# Side-chain preferences of a minibinder modelled against a RelE toxin

A tryptophan on a β-strand was the most distinctive residue of the site, which also took in neighbouring helices bearing aromatic and basic side chains. The target was the addiction module toxin RelE from Candidatus Sungbacteria, or possibly one domain of it. Nothing here was measured: every structure, and every judgement about binding, came from computational prediction.

Target sequence: MPARKIEWIEYSSKYTRSFRKLPRGIQEKAREREYIFMADAFDPRLKTHKLHGIFQGYWGYSVDNKYRVIFRFLNGSDALFFDIGLHPIYGGSE

Starting minibinder, 83 residues: EIIRLLREILYIAFLFKLKVKKPVDVLINVNHLIIVALYGDTGGMAINLDGLSDEEIIEKLKRFVKKLREALEEVEEEEEEEQ

Predicted structure:
Amino acid sequence: MPARKIEWIEYSSKYTRSFRKLPRGIQEKAREREYIFMADAFDPRLKTHKLHGIFQGYWGYSVDNKYRVIFRFLNGSDALFFDIGLHPIYGGSE
Amino acid sequence: EIIRLLREILYIAFLFKLKVKKPVDVLINVNHLIIVALYGDTGGMAINLDGLSDEEIIEKLKRFVKKLREALEEVEEEEEEEQ
């Protein structure tokens, strides 16, 4: 089963603003998960999944129980990180 | 040439620290061969160099340097306008 390697990430301004507001411990965890993501975007630890509704075309992966990254795949091995945050950022179904 | 490009990345990060009040974070993780830069609130990028050929690494580092310089220029222009 081949890994989906991500060689380049672009961070949106929304992502950078949201990241800087995170608690320090969550920032560290987000970095660790990002390294896992770049090695394999579909690593089981990330629980990477498609998003729906207003986020159609975007994906999410878990930083921990509460925090998630919203991203989308770009051309080749690139990705755009759109946002990071808690549950309301994902909308919809509880 | 790879070393020269890495030194240039560190030099640009140093210029951010000297010239602008908004922080930039440049992180080099040698265990994973990953470089991350966040430019204040405006954006950022990360690259993973693991498993790449020297030519691919040079290409990606050149792109990283270019984008980092562009980000510095944008911040310098904003600070000059603010006085």

In the starting model, the binder's third strand paired with the target's backbone at Glu7, Ile9 and Tyr11. Its second strand lay against the target's Tyr11, Phe19, Tyr35 and Met38, while its second helix helped cover the target's Trp8. At each step, a script mutated the binder, and the variant was compared with the incumbent, the best design so far.

## The second strand and nearby loops

The first step was Val36Leu/Leu38Ile/Asp41Phe. Val36 had rested on the target's Tyr11, Leu38 on Tyr11 and Phe19, and Asp41 on Arg17. The variant was far inferior by the score and could not be placed on the target with confidence. Altered branching may have spoiled the fit against the aromatic rings, or the loop may have rejected phenylalanine, but the three effects could not be separated.

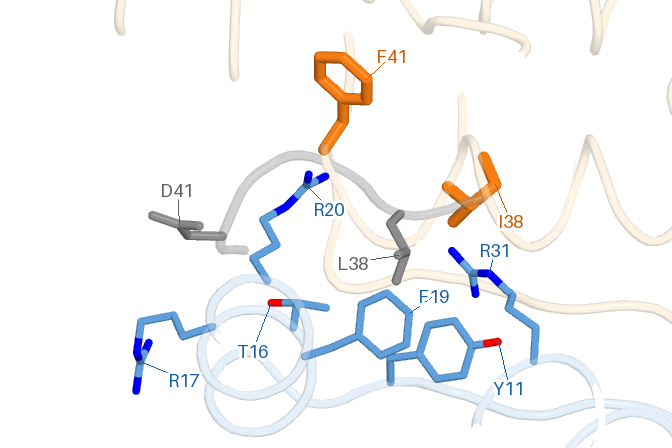
Leu38Ile and Asp41Phe, laid onto the earlier pose near the target's Tyr11, Arg17 and Phe19, with old side chains gray, new ones orange and target residues blue. In every panel, a dashed line is a polar contact in that particular model; only those that persist from model to model count as bonds in the text.

Pro23Trp replaced a loop proline that only grazed the target's Arg20. By the score, the result was inferior. The tryptophan found no lasting partner, and the backbone of binder Gly40 lost its hydrogen bond to Arg20. Proline's rigidity may have helped to organise this corner.

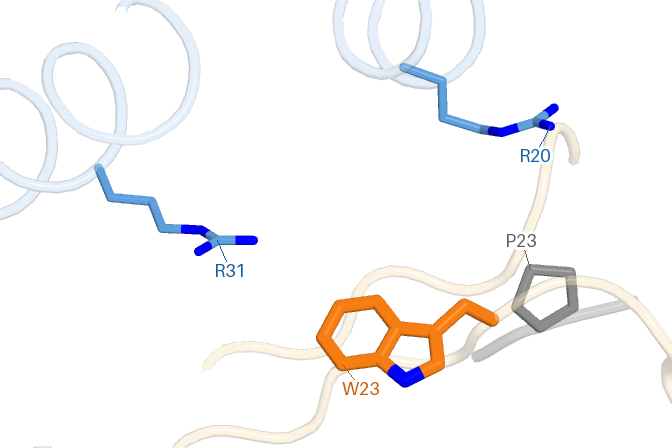
Pro23Trp, with the target's Arg20 and Arg31.

Ile34Val shortened a second-strand residue lying against the target's Tyr35 and Met38. This variant was superior by the score and became the incumbent. Valine kept both contacts with one carbon fewer, suggesting that a smaller β-branched side chain fitted the space more comfortably.

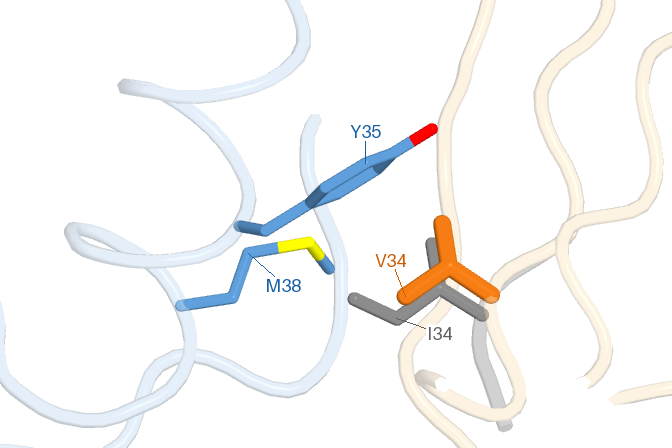
Ile34Val beside the target's Tyr35 and Met38.

Next, His32Ile altered a loop residue that also leaned on the target's Tyr35. It proved far inferior by the score. Isoleucine still reached the tyrosine, but binder Leu38 lost a backbone hydrogen bond to the target's Arg20. One possibility was that β-branching, which favours extended backbones, suited this loop poorly.

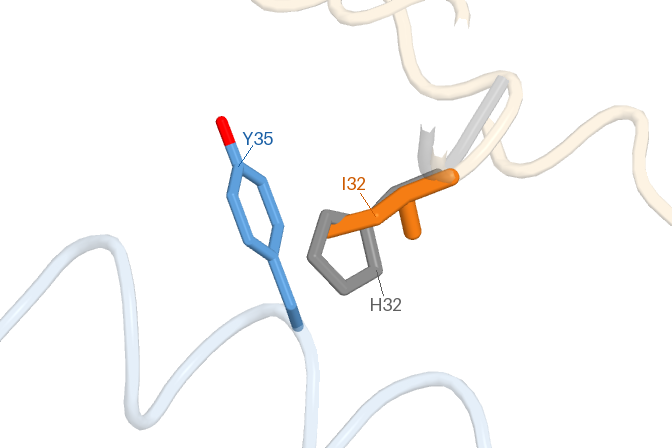
His32Ile next to the target's Tyr35.

Ile35Val trimmed a second-strand residue with no consistent target contact. The score was essentially unchanged, and the incumbent stayed. Valine likewise remained clear of the target, although binder Ala46 picked up a contact with the target's Met38. Away from the interface, one carbon apparently mattered little.

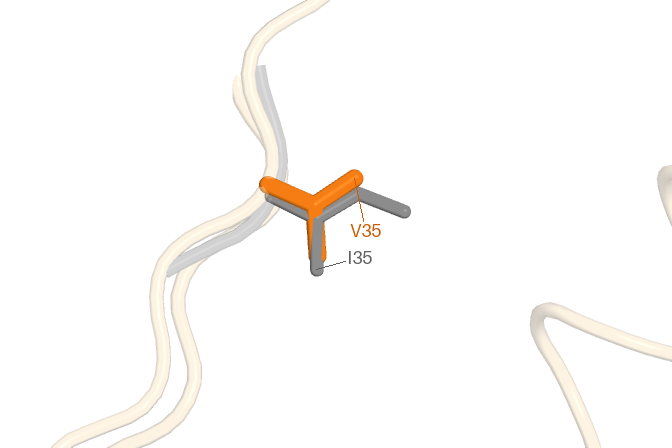
Ile35Val, with no target residue near enough to be drawn.

## Around the paired strands

Lys60, on the binder's second helix, lay along the target's Glu7 and formed a salt bridge with it. Lys60Arg came out level by the score and was not retained. Arginine kept the salt bridge without the packing, so either positive side chain seemed adequate.

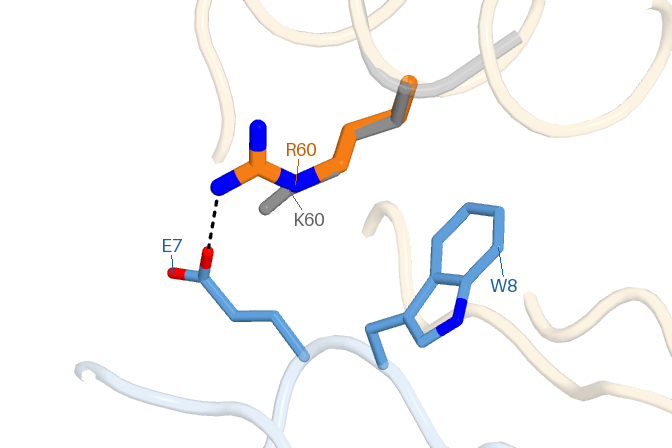
Lys60Arg near the target's Glu7 and Trp8.

Tyr39His changed a second-strand residue that just brushed the target's Glu10 and Arg20. The score rated it far inferior. Histidine held no regular target contact, and binder Leu38 lost its backbone hydrogen bond to Arg20, while binder Asn48 gained packing against Glu7. Such modest shifts hardly explained the loss; the tyrosine may have supported the binder's own fold.

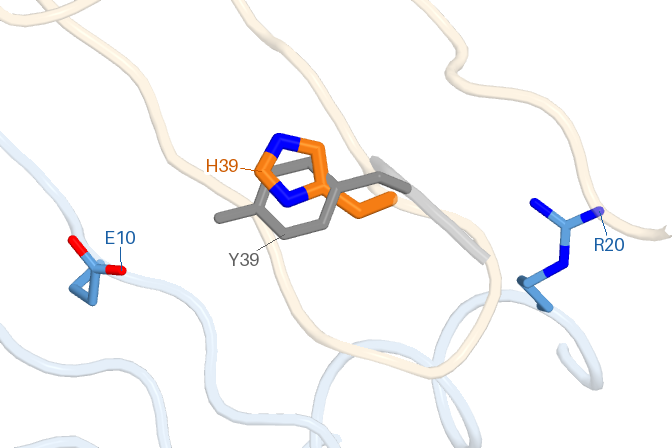
Tyr39His, with the target's Glu10 and Arg20.

Ile47Arg put a charge in the third strand, where isoleucine had sat against the target's Trp8. The variant was far inferior by the score, and no reliable binding arrangement emerged. A long, charged side chain was probably hard to bury in this hydrophobic space beside the indole ring.

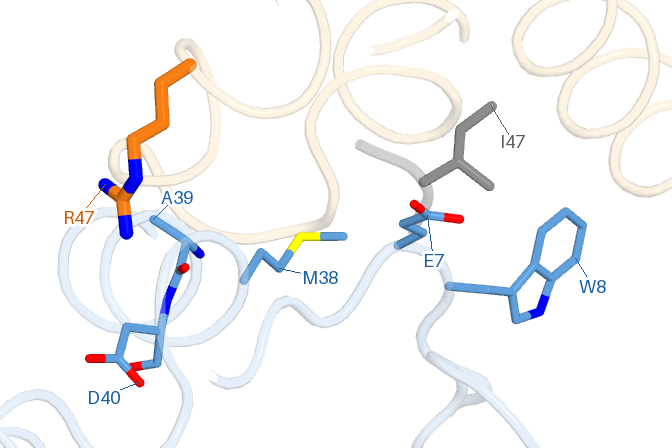
Ile47Arg, laid onto the earlier pose near the target's Glu7, Trp8 and Met38.

## Across the binder's sheet

Leu27Met/Asn29Phe/Ala46Val spanned two strands. Leu27 had touched the target's Arg31, Asn29 had both packed against and hydrogen-bonded to Tyr35, and Ala46 had paired with the backbone of Ile9. By the score, the combination was far inferior. Methionine scarcely reached Arg31, and phenylalanine contacted Arg31 and Tyr35 without the hydrogen bond. Valine kept the pairing and met the target's Tyr11 and Met38, while binder Val36 lost Tyr11. Crowding or the lost polar bond could have been responsible.

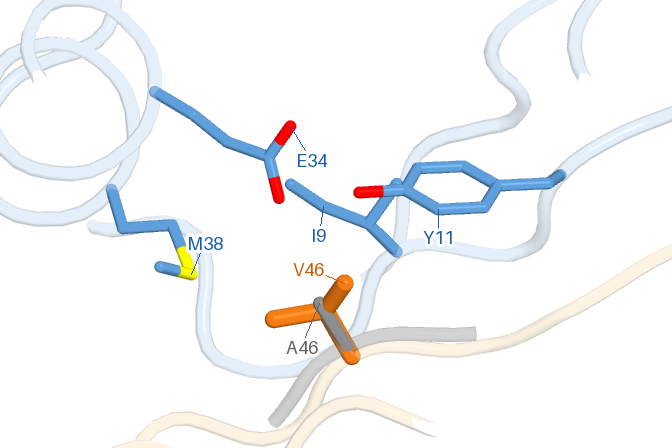
Ala46Val among the target's Ile9, Tyr11, Glu34 and Met38.

In Asp25Glu/His32Ala/Arg63Lys, the outgoing residues had supplied, respectively, a salt bridge to the target's Arg20, a contact with Tyr35, and both packing against Trp8 and a salt bridge to Asp78. The score showed no real difference, leaving the incumbent in place. Both salt bridges disappeared and alanine only skimmed Tyr35, though lysine still lay against Trp8. Binder residues 38 to 43 exchanged several contacts, with Thr42 now reaching the target's Ser13 and Arg17. Either the lost interactions contributed little or this rearrangement offset them.

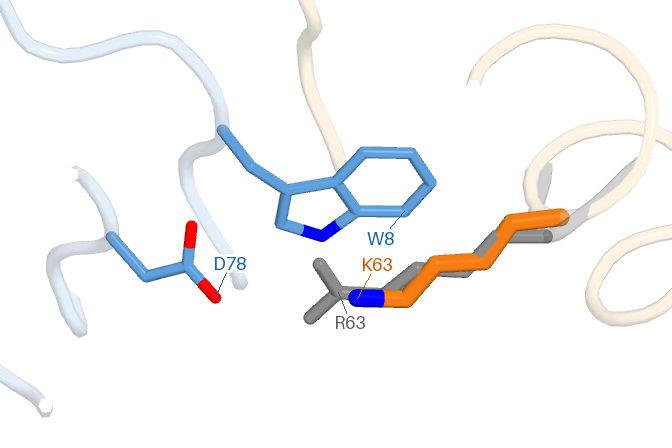
Arg63Lys, with the target's Trp8 and Asp78.

Ile47Val returned to the third-strand isoleucine resting on the target's Trp8. Superior by the score, it took over as incumbent. Valine preserved the contact, which, taken with the arginine result, suggested a preference for a compact hydrophobic side chain here.

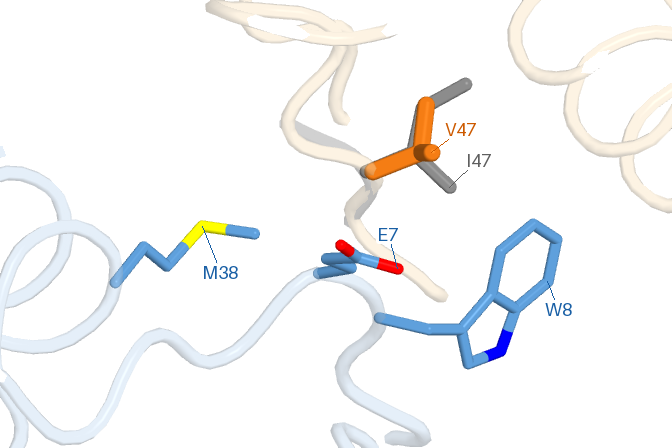
Ile47Val near the target's Glu7, Trp8 and Met38.

The next step was Val36Ile/Leu38Met/Asp50Ala. Val36 had contacted the target's Tyr11; Leu38 had contacted Tyr11 and Phe19, with a backbone hydrogen bond to Arg20; and the backbone of Asp50 had bonded to Lys5. The score judged the variant superior, and all three mutations were carried forward. Those contacts survived, while isoleucine also reached the target's Arg31 and methionine its Thr16. Binder Ala46 gained packing against the target's Ile9, and binder Asn48 gained hydrogen bonds to the target's backbone at Ile6 and Met38. Fuller packing around Tyr11 was a plausible cause, although no single mutation could be credited.

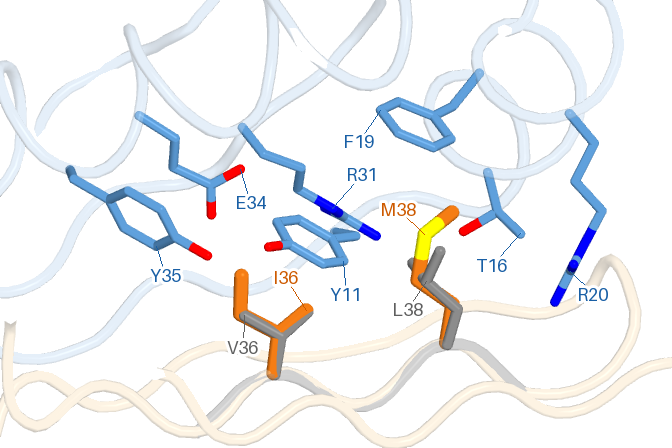
Val36Ile and Leu38Met, with the target's Tyr11, Thr16, Phe19 and Arg31 among the residues drawn.

## The third strand and its surroundings

Arg63Lys was then tested alone, replacing the arginine that covered the target's Trp8 and paired with Asp78. It was neither superior nor inferior by the score, and arginine stayed. Lysine kept the Trp8 contact but not the salt bridge, and binder Ala46 lost its packing against the target's Ile9. The bridge therefore appeared dispensable.

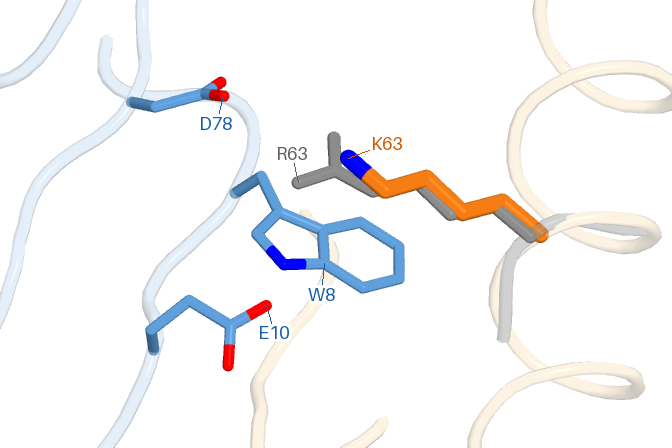
Arg63Lys near the target's Trp8, Glu10 and Asp78.

Gly44Leu added a side chain where the binder's backbone paired with the target's Tyr11. The outcome was far inferior by the score. The pairing persisted, but binder Pro23 and Met38 lost their contacts with the target's Arg20, and binder Ala46 shifted its packing from Ile9 to Tyr11. Leucine's bulk, or the loss of glycine's backbone freedom, may have displaced this end of the sheet.

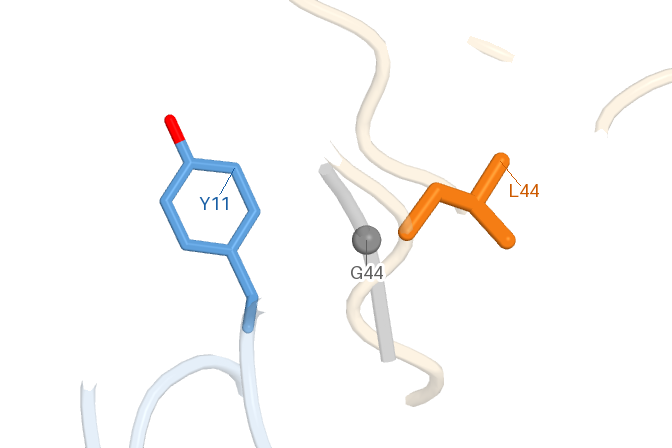
Gly44Leu beside the target's Tyr11.

Leu27Tyr/Asp41Trp/Asn48Tyr introduced three aromatic residues. Leu27 by then had no persistent target contact, and Asp41 lay against the target's Arg17. Asn48 paired with the target's Glu7, touched its Glu7 and Met38, and hydrogen-bonded to its backbone at Ile6 and Met38. The score found this variant inferior. Binder Tyr27 gained no partner, Trp41 added the target's Arg20, and Tyr48 added Lys5 and Ala39 but lost asparagine's two side-chain hydrogen bonds. Binder Ala46 also lost its Ile9 packing. Broader contact may not have repaid the lost polar bonds, though no mutation was isolated.

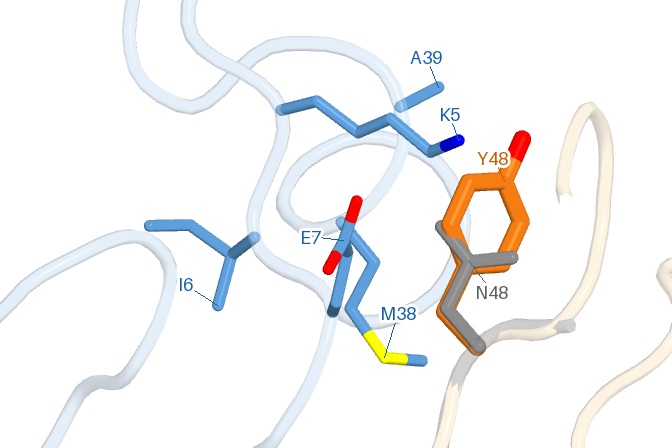
Asn48Tyr among the target's Lys5, Ile6, Glu7, Met38 and Ala39.

## The binder's helices

Arg63Lys/Glu74Lys/Glu77Lys again replaced the arginine contacting the target's Trp8 and Asp78, and reversed two second-helix charges that lay away from the target. The score barely moved, so the incumbent remained. The contact changes matched those of Arg63Lys alone, and neither added lysine engaged the target. These two positions seemed tolerant of either charge.

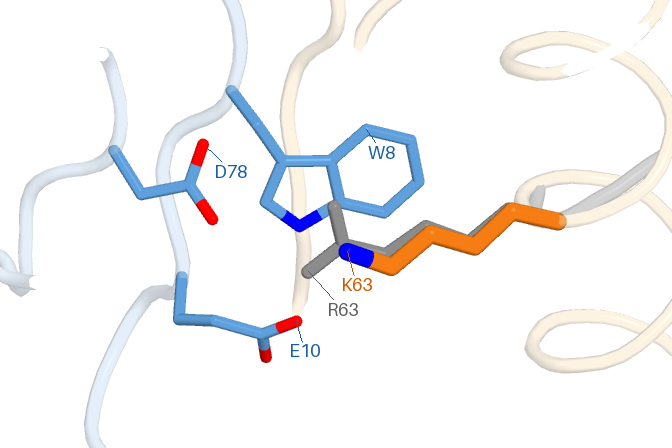
Arg63Lys, with the target's Trp8, Glu10 and Asp78.

Lys17Glu reversed a charge on the first helix, at a residue without a regular target partner. By the score, the variant was inferior. Glutamate also stayed clear of the target, yet binder Gly43 lost its backbone hydrogen bond to the target's Thr16, and binder Ala46 its packing against Ile9. The contacts offered no direct explanation.

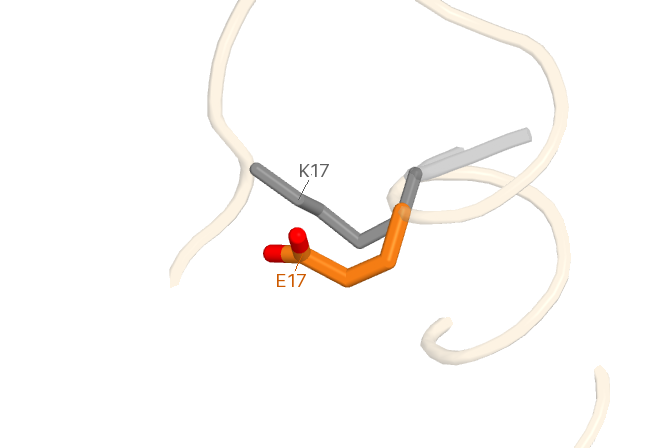
Lys17Glu, with no target residue in drawing range.

Lys67Phe replaced a second-helix lysine that lay against the target's Trp8 and formed a salt bridge with Glu10. It was inferior by the score. Phenylalanine retained the Trp8 contact but could not form the bridge, and binder Gly43 and Ala46 suffered the same losses as in the preceding step. Lysine probably suited this spot because it offered both a hydrocarbon stem and a charged tip.

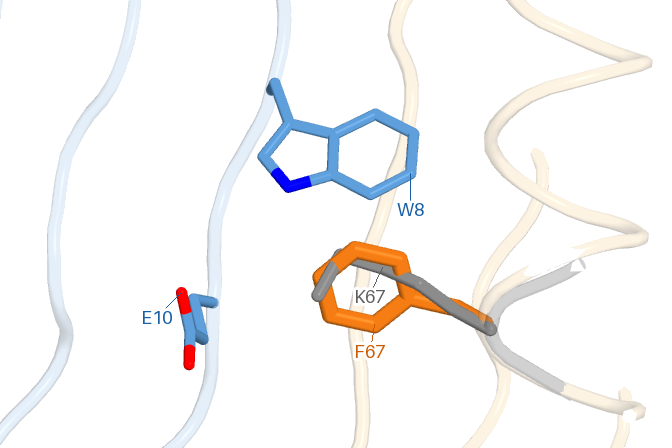
Lys67Phe beside the target's Trp8 and Glu10.

## What the predictions favoured

The best design carried Ile34Val/Val36Ile/Leu38Met/Ile47Val/Asp50Ala. It was far superior to the start by the score, and its interface was predicted with confidence.

Final sequence: EIIRLLREILYIAFLFKLKVKKPVDVLINVNHLVIIAMYGDTGGMAVNLAGLSDEEIIEKLKRFVKKLREALEEVEEEEEEEQ

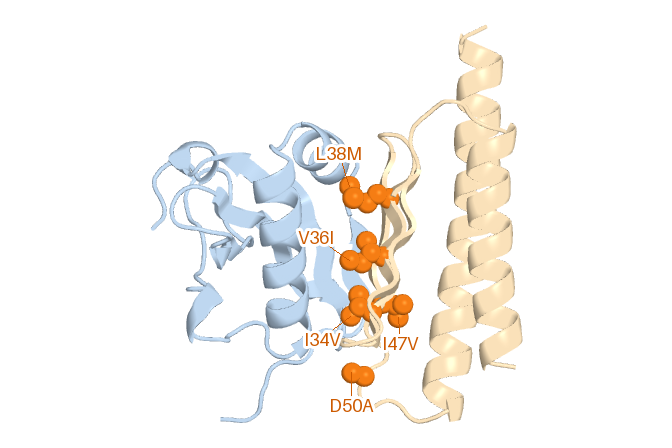
The final complex, with the target pale blue, the binder pale orange and side chains differing from the start as orange spheres.

The predictions favoured a binder that paired with the target's strand through Gly44, Ala46 and Asn48, keeping glycine at 44 and, less certainly, a small residue at 46 and a hydrogen-bonding one at 48. They placed the target's Trp8 among the binder's Met45, a compact Val47, Phe64 and the stems of Arg63 and Lys67. Positive residues at binder positions 60 and 67 matched the target's Glu7 and Glu10, whereas the salt bridge to Asp78 appeared optional.

On the target's helices, the models preferred valine at binder position 34 against Tyr35 and Met38. Isoleucine at 36 and methionine at 38, assessed only together and with Ala50, covered the patch around the target's Tyr11 and Phe19.

The predictions argued against arginine at binder position 47, bulk at 44, isoleucine at 32 and phenylalanine at 67, and no variant that introduced a large aromatic residue improved on the incumbent. They also favoured keeping the binder's Lys17, Pro23 and Tyr39, despite how little those residues touched the target.